# Side-chain replacements in a minibinder against a Thermoprotei kinase

The target was a non-specific serine/threonine protein kinase from Thermoprotei.

Target sequence: MEERINSLIEEIRNIKRDLQIERVLGIGAEAVIVLSRWMEFRVVAKYRYSKRYRDPKLDKILRRKRTVNEAKVLVACKNNGIPVPSLLYLDDEQSLLLIEYIEGKRVRDFVPNREKNALENLFMKIGEYVGMMHAYNIIHGDLTLSNILLVGDMMFFIDFGLSEFSNELEKQGVDVHILMRAIENMWPLHSSKLIEHFFKGYEKVRGLGTTNKVKLKVTEIRKRGRYIAERRKE

Starting binder sequence: MKFLFFEDELNGFLNMFKKTPEDRAVQKEAIKNYLEASRIKNPKRLDEFEKLLKESREKFKGDEEMQEAIEEMEEVLEGLKK

In silico complex, binder last:
Amino acid sequence: MEERINSLIEEIRNIKRDLQIERVLGIGAEAVIVLSRWMEFRVVAKYRYSKRYRDPKLDKILRRKRTVNEAKVLVACKNNGIPVPSLLYLDDEQSLLLIEYIEGKRVRDFVPNREKNALENLFMKIGEYVGMMHAYNIIHGDLTLSNILLVGDMMFFIDFGLSEFSNELEKQGVDVHILMRAIENMWPLHSSKLIEHFFKGYEKVRGLGTTNKVKLKVTEIRKRGRYIAERRKE
Amino acid sequence: MKFLFFEDELNGFLNMFKKTPEDRAVQKEAIKNYLEASRIKNPKRLDEFEKLLKESREKFKGDEEMQEAIEEMEEVLEGLKK
């Protein structure tokens, strides 16, 4: 673990020599994420490292395409008024992104013993922004409470590593389903009200007809999940 | 020392501009975001970048594709100056 992390850090240093790596924020199946200082900024460096189980040429193509796709989604979100970290640097050949560091509190860490209206208003605003994403054919792909940061009265969506451009209703439904499950897991007694406010915000942007189609799709997705889980118990 | 840092950023854009047309808009936006953030901390950043672009015009004189890339960056810079 430590030896592999040090090797990945050295790979990043060889790619971007003016980057001063401060600490590892995480390492996942596809990428390592490090907090760094670059010029006079604090940035998040996301490096998609090579996969030994892939053909080397295919691996490089996939890593490059995924890195460029994440960059394109970040730019599209920012340009359409969806709050995301600014993209500051892209090396597509080496699959490296430098992204604005957002120092904020994750929504998952929000303490619900504050005023009930504060949490409901938060999810109404989240619904508006998710509605904007989907209206611009952006699928986040990992809409969890850990991937939304709060900075004072502002919020930021982070980690577009699984994102894509798509207008498919199924994919919009999956995005919403992931968030609804996160809400239900975190606030089981309050979740119905929070989800109601989310959809009020979503509807403000997408309109009643489209919102109803997404709600129906979410219901279908949840039914398929329960059916599959019940058969596996056998 | 300053010129080396900006030269690396500009060379990164210029190389990527040549390689993949689909990446041009993304790379251009990244540099724009960098310049916008950087000028807040150092008001001379736009002037320093402008000087680097002028030097790059001379360095790549006769390279038509590089001159087009430099012109695109000059448009970004002009937009930031208003």

Every structure and every change in binding described here was computed, and none was measured.

Design 1. The binder received M16Y in its first helix and E29Y in its second, and predicted affinity fell sharply. In the parent sequence, meaning the best design so far, M16 lay against target D92 and E29 against target V75. With both tyrosines, no reliable complex could be modelled. The rigid rings may have fitted less easily than the flexible side chains they replaced, but neither replacement could be blamed individually.

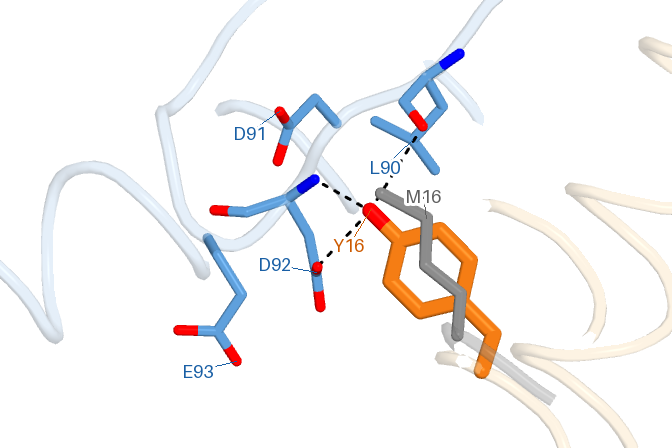
Binder M16Y is shown near target L90, D91, D92 and E93, with the old side chain in gray, the new one in orange and target residues in blue. In every panel, a dashed line is a polar contact in that particular model; the description keeps to bonds found in a majority of the models.

Design 2. E29D and K41H, both in the second helix, together made a poorer predicted binder. The shorter D29 still touched target V75. Binder H41 kept the lysine's contact with target E40 and also reached target F41, while binder D8 no longer sat close to the like-charged target D18. These contacts did not explain the decline, though histidine, being mostly uncharged, may have suited the acidic E40 less well.

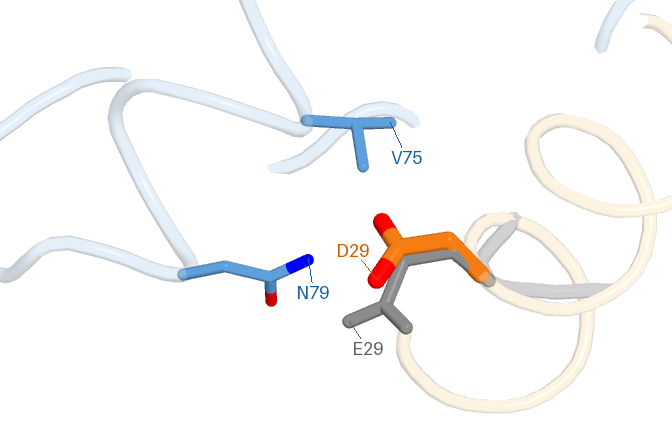
Binder E29D is shown with target V75 and N79.

Design 3. E22D, in the second helix, left predicted affinity essentially unchanged. E22 had formed a salt bridge with target K72, whereas aspartate, shorter by a methylene group, made no lasting contact. Binder S38 also stopped resting on target F41, and binder D8 no longer neighbored target D18. The salt bridge appeared dispensable, as exposed ion pairs often are because water competes for both charges. The parent sequence was retained.

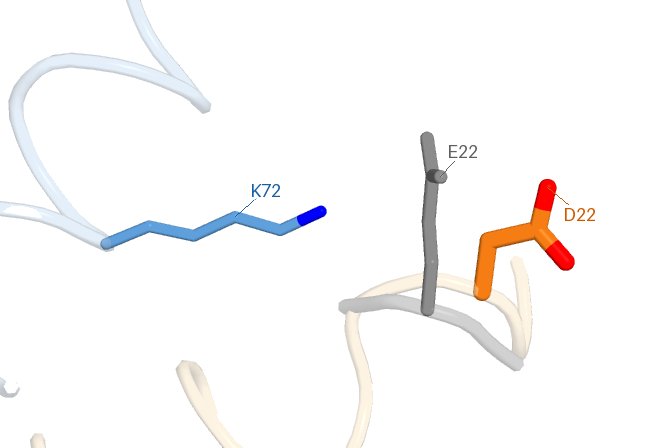
Binder E22D is shown with target K72.

Design 4. Combining V26W and Y34R in the second helix was predicted to weaken binding greatly. V26 had rested on A71 and K72 in a target helix, and Y34 on target W38, M39 and F41. The variant had no dependable bound arrangement. A bulky indole in place of valine could have caused crowding, and a charged arginine could have suited the largely nonpolar patch poorly, but the effects were not separated.

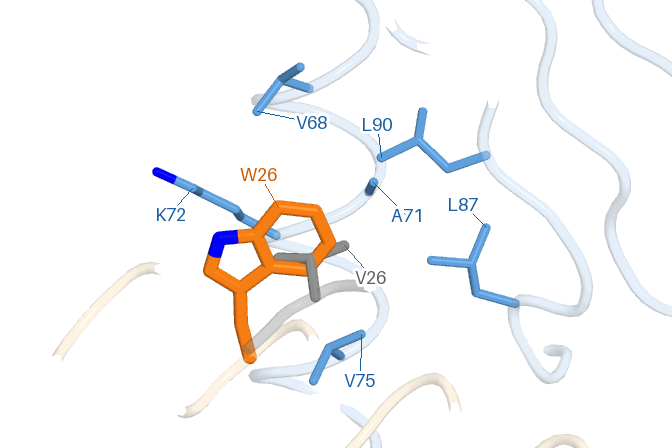
Binder V26W is shown among target V68, A71, K72, V75, L87 and L90.

Design 5. With V26F alone, predicted affinity decreased steeply. Valine's fit against target A71 and K72 gave way to a complex that could not be modelled with confidence. Phenylalanine is hydrophobic too, so size and shape were the likely problem. The result suggested that the even larger tryptophan could have been enough to disrupt design 4.

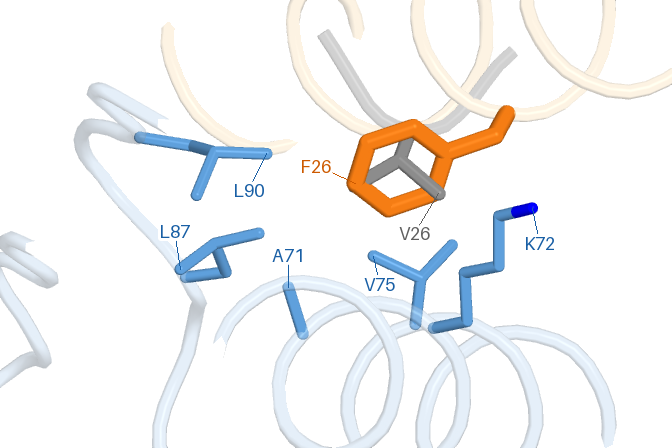
Binder V26F is shown among target A71, K72, V75, L87 and L90.

Design 6. F5Y, in the first helix, was expected neither to help nor to hurt. Tyrosine lay against the target loop residues D18 and M39, just as phenylalanine had. The added hydroxyl found no evident hydrogen-bond partner and seemed merely to be tolerated, so F5 stayed.

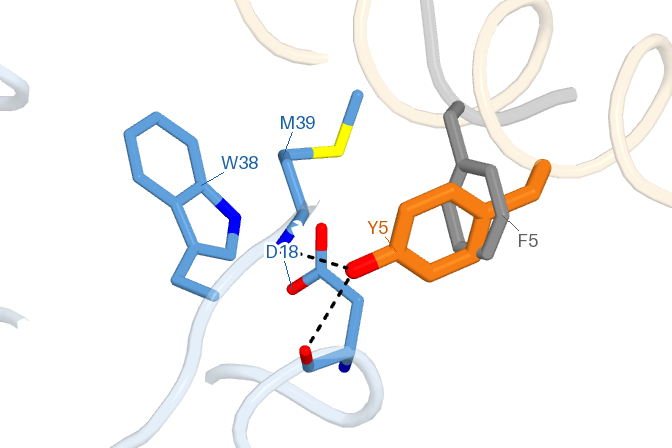
Binder F5Y is shown with target D18, W38 and M39.

Design 7. D23W, in the second helix, was expected to hurt binding. D23 had formed a salt bridge with target R64 while sitting close to the like-charged target D92. Tryptophan gave up both and leaned on target V68 and K72, and binder D8 again lost its proximity to target D18. The large ring apparently did not fit well enough to repay the loss of the salt bridge.

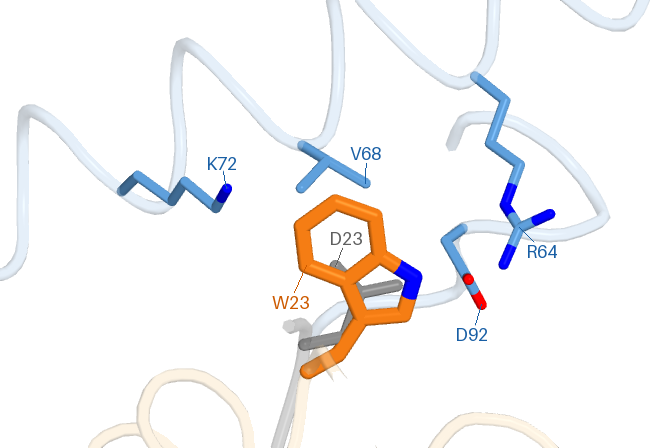
Binder D23W is shown with target R64, V68, K72 and D92.

Design 8. N33I, in the second helix, gave a far poorer predicted binder. N33 had touched target S86 and hydrogen-bonded to the backbone of target L87, both in a loop. The variant could not be placed reliably on the target. Isoleucine has no polar group to satisfy that backbone, so the lost hydrogen bond was a plausible cause, although its branched shape may also have interfered.

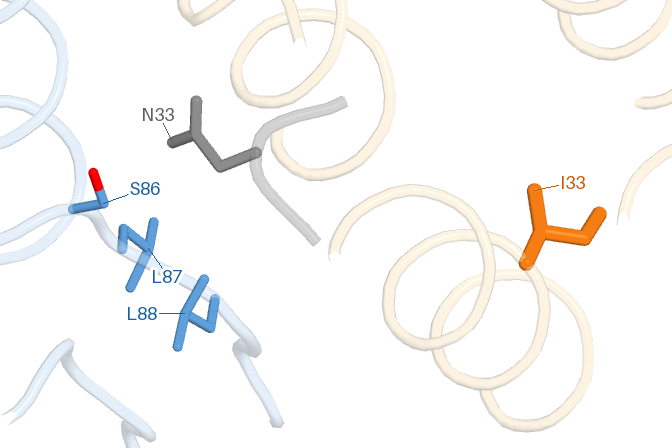
Binder N33I is shown near target S86, L87 and L88, with the variant laid onto the earlier design's pose.

Design 9. When E22D was paired with A30H in the second helix, predicted affinity dropped a long way. The parent sequence had E22 bridged to target K72 and A30 against target L87, but the variant yielded no trustworthy complex. Because E22D alone had made little difference, histidine was the likelier cause. The space occupied by alanine's methyl group probably could not hold a ring.

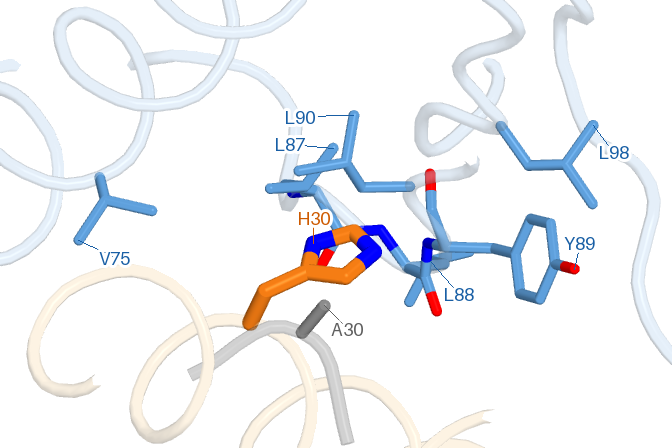
Binder A30H is shown near target V75, L87, L88, Y89, L90 and L98, superimposed on the earlier design's pose.

Design 10. F5L in the first helix and R45K in the third left predicted binding about where it was. Leucine did not maintain the phenylalanine's contacts with target D18 and M39, and lysine did not hold the arginine's salt bridge to target E40. Losing both at no clear cost suggested that they contributed little. Neither replacement was kept from this design.

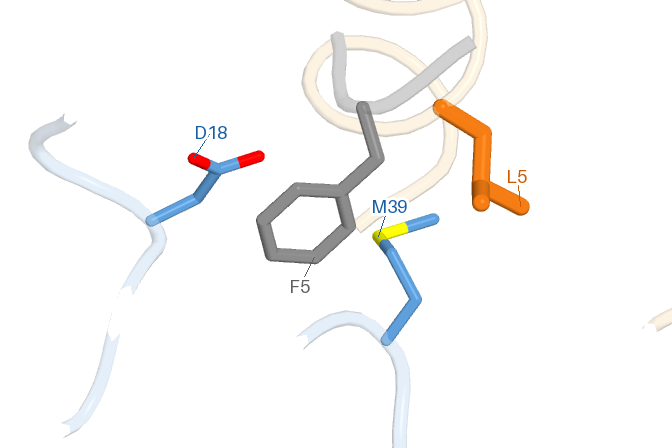
Binder F5L is shown with target D18 and M39.

Design 11. With D23I, predicted affinity rose. The salt bridge to target R64 disappeared, but so did the like-charge pairing with target D92, and isoleucine settled against target V68 and D92. Tryptophan had also removed the charge and had fared worse, so relief of repulsion was unlikely to be the whole explanation. A compact hydrophobic side chain seemed to fit this spot better. This design became the parent sequence.

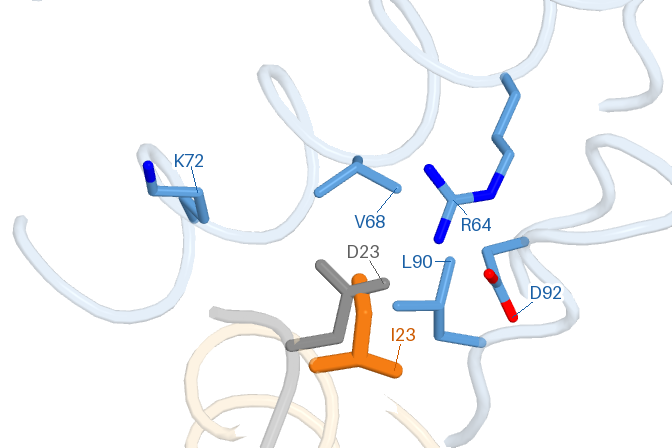
Binder D23I is shown with target R64, V68, K72, L90 and D92.

Design 12. I23K, at the same position, was predicted to weaken binding. Lysine kept isoleucine's contact with target V68 and turned the contact with target D92 into a salt bridge. That pairing may not have covered the cost of shedding water from a charged group or of approaching the positive target R64. A salt bridge was evidently no guarantee of improvement, and I23 remained.

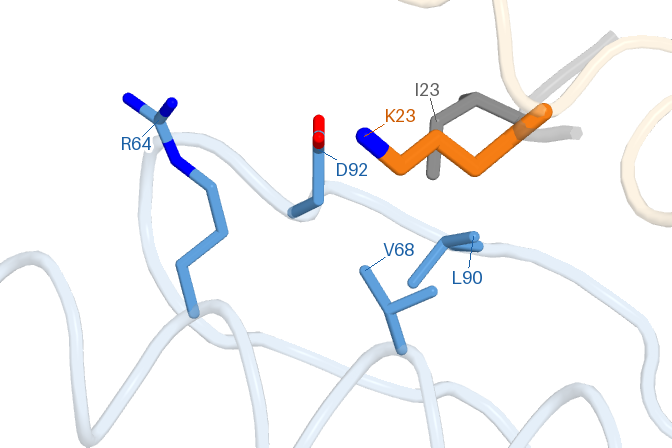
Binder I23K is shown with target R64, V68, L90 and D92.

Design 13. D8S in the first helix and A37L in the second were together expected to help binding. Position 8 had no persistent target contact before or after. A37 had touched only target F41, while leucine also reached L88 and E100 in the target's strands, and binder Y34 gained a hydrogen bond to target E40. Fuller packing by leucine was the more visible explanation, though it was not tested alone. Both replacements entered the parent sequence.

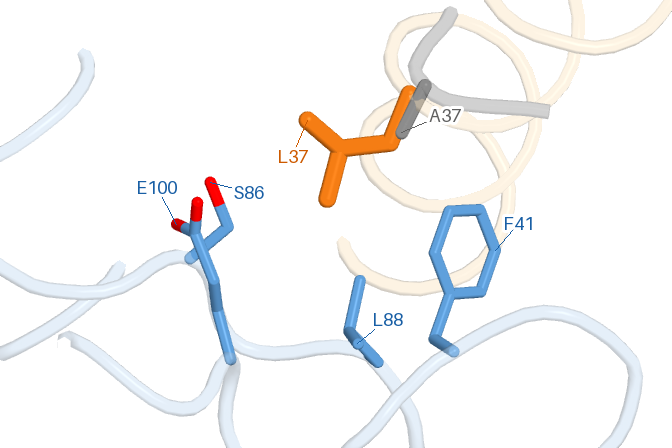
Binder A37L is shown with target F41, S86, L88 and E100.

Design 14. After A30I, predicted affinity decreased drastically. In the current parent sequence, A30 nestled against target L87 and L88, and with isoleucine no convincing complex emerged. Even a nonpolar side chain was poorly tolerated beside these leucines. Together with the histidine result, this pointed to a shortage of room where the second helix met the target.

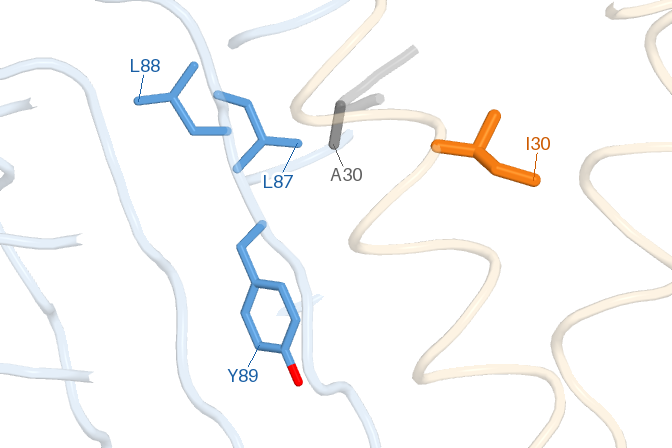
Binder A30I is shown near target L87, L88 and Y89, overlaid on the earlier design's pose.

Design 15. F5V and E9I in the first helix, combined with E22Y and A30K in the second, made a much poorer predicted binder. F5 had touched target D18 and M39, and E9 had formed a salt bridge with target K16 while lying near the acidic D18. E22 had paired with target K72, and A30 had contacted target L87 and L88. The variant's position on the target was uncertain. No replacement was isolated, but lysine fitted the pattern of trouble with larger residues at position 30.

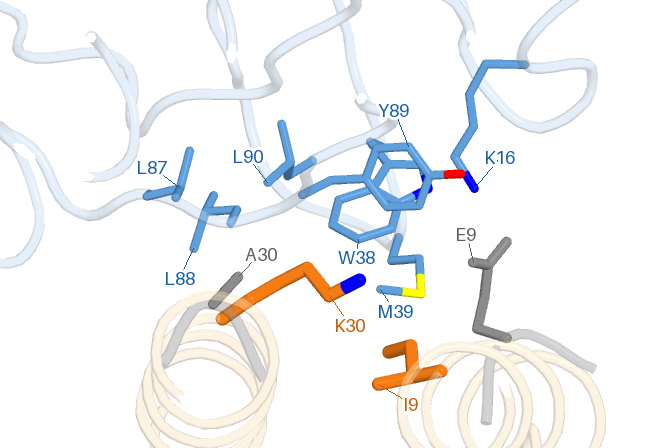
Binder A30K and E9I are shown with target K16, W38, M39, L87, L88, Y89 and L90.

Design 16. F3K and G12V in the first helix, V26I in the second and R45K in the third were together predicted to strengthen binding. Position 3 had no stable target contact either way. V12 reached target Y89, which glycine had not, and K45 preserved the salt bridge to target E40. I26 kept valine's contacts with target K72 and L90 but not A71, a modest enlargement that was tolerated where aromatic rings had not been. Elsewhere, binder I23 gained contact with target L90, binder E9 came near the like-charged target E40, binder K19 lost a salt bridge to target E93, and binder K41 parted from target E40. Added nonpolar packing may have driven the gain, but no single replacement could be credited. All four were kept.

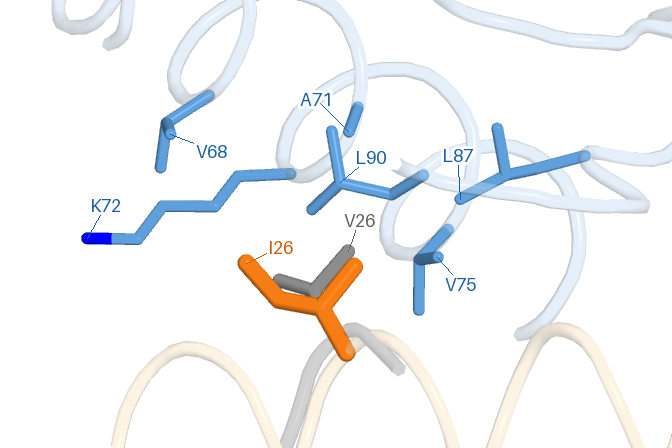
Binder V26I is shown among target V68, A71, K72, V75, L87 and L90.

Design 16 was the best overall. It carried F3K, D8S, G12V, D23I, V26I, A37L and R45K, had a confidently modelled interface, and was a far better predicted binder than the starting sequence.

Final binder sequence: MKKLFFESELNVFLNMFKKTPEIRAIQKEAIKNYLELSRIKNPKKLDEFEKLLKESREKFKGDEEMQEAIEEMEEVLEGLKK

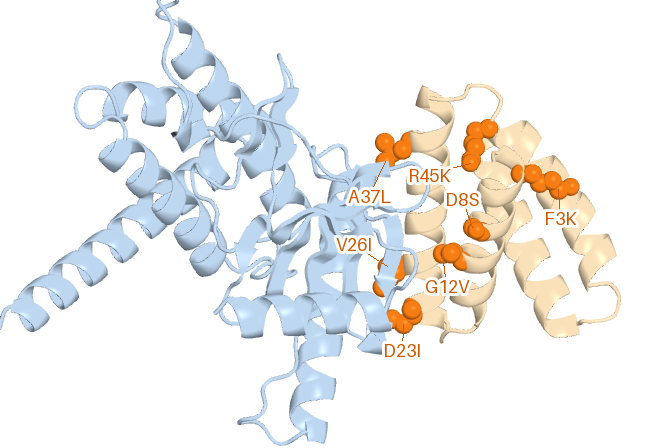
The whole final complex is shown with the target in pale blue, the binder in pale orange and the side chains that differ from the start as orange spheres.

The predictions favored an interface carried by the binder's second helix, with nonpolar side chains sized to each site. Position 23 did best with isoleucine against target V68, L90 and D92, ahead of charged residues or tryptophan. Position 26 accepted valine or isoleucine against target K72 and L90. Position 30 favored alanine beside target L87 and L88. Leucine at 37, on target F41, and valine at 12, on target Y89, both belonged to improved designs, although neither was tested alone.

Among the polar contacts, the predictions favored keeping N33, with its hydrogen bond to the backbone of target L87. Binder Q27 similarly bonded to the backbone of target L90 but was never varied. Binder Y34 covered target W38, M39 and F41 and bonded to E40, though its only replacement came alongside another. The salt bridges from binder positions 22 and 45 and the ring at position 5 appeared to matter less. The clearest things to avoid, according to the predictions, were aromatic rings at 26, larger side chains at 30, a nonpolar substitute for N33, and a charge at 23 in place of close hydrophobic packing.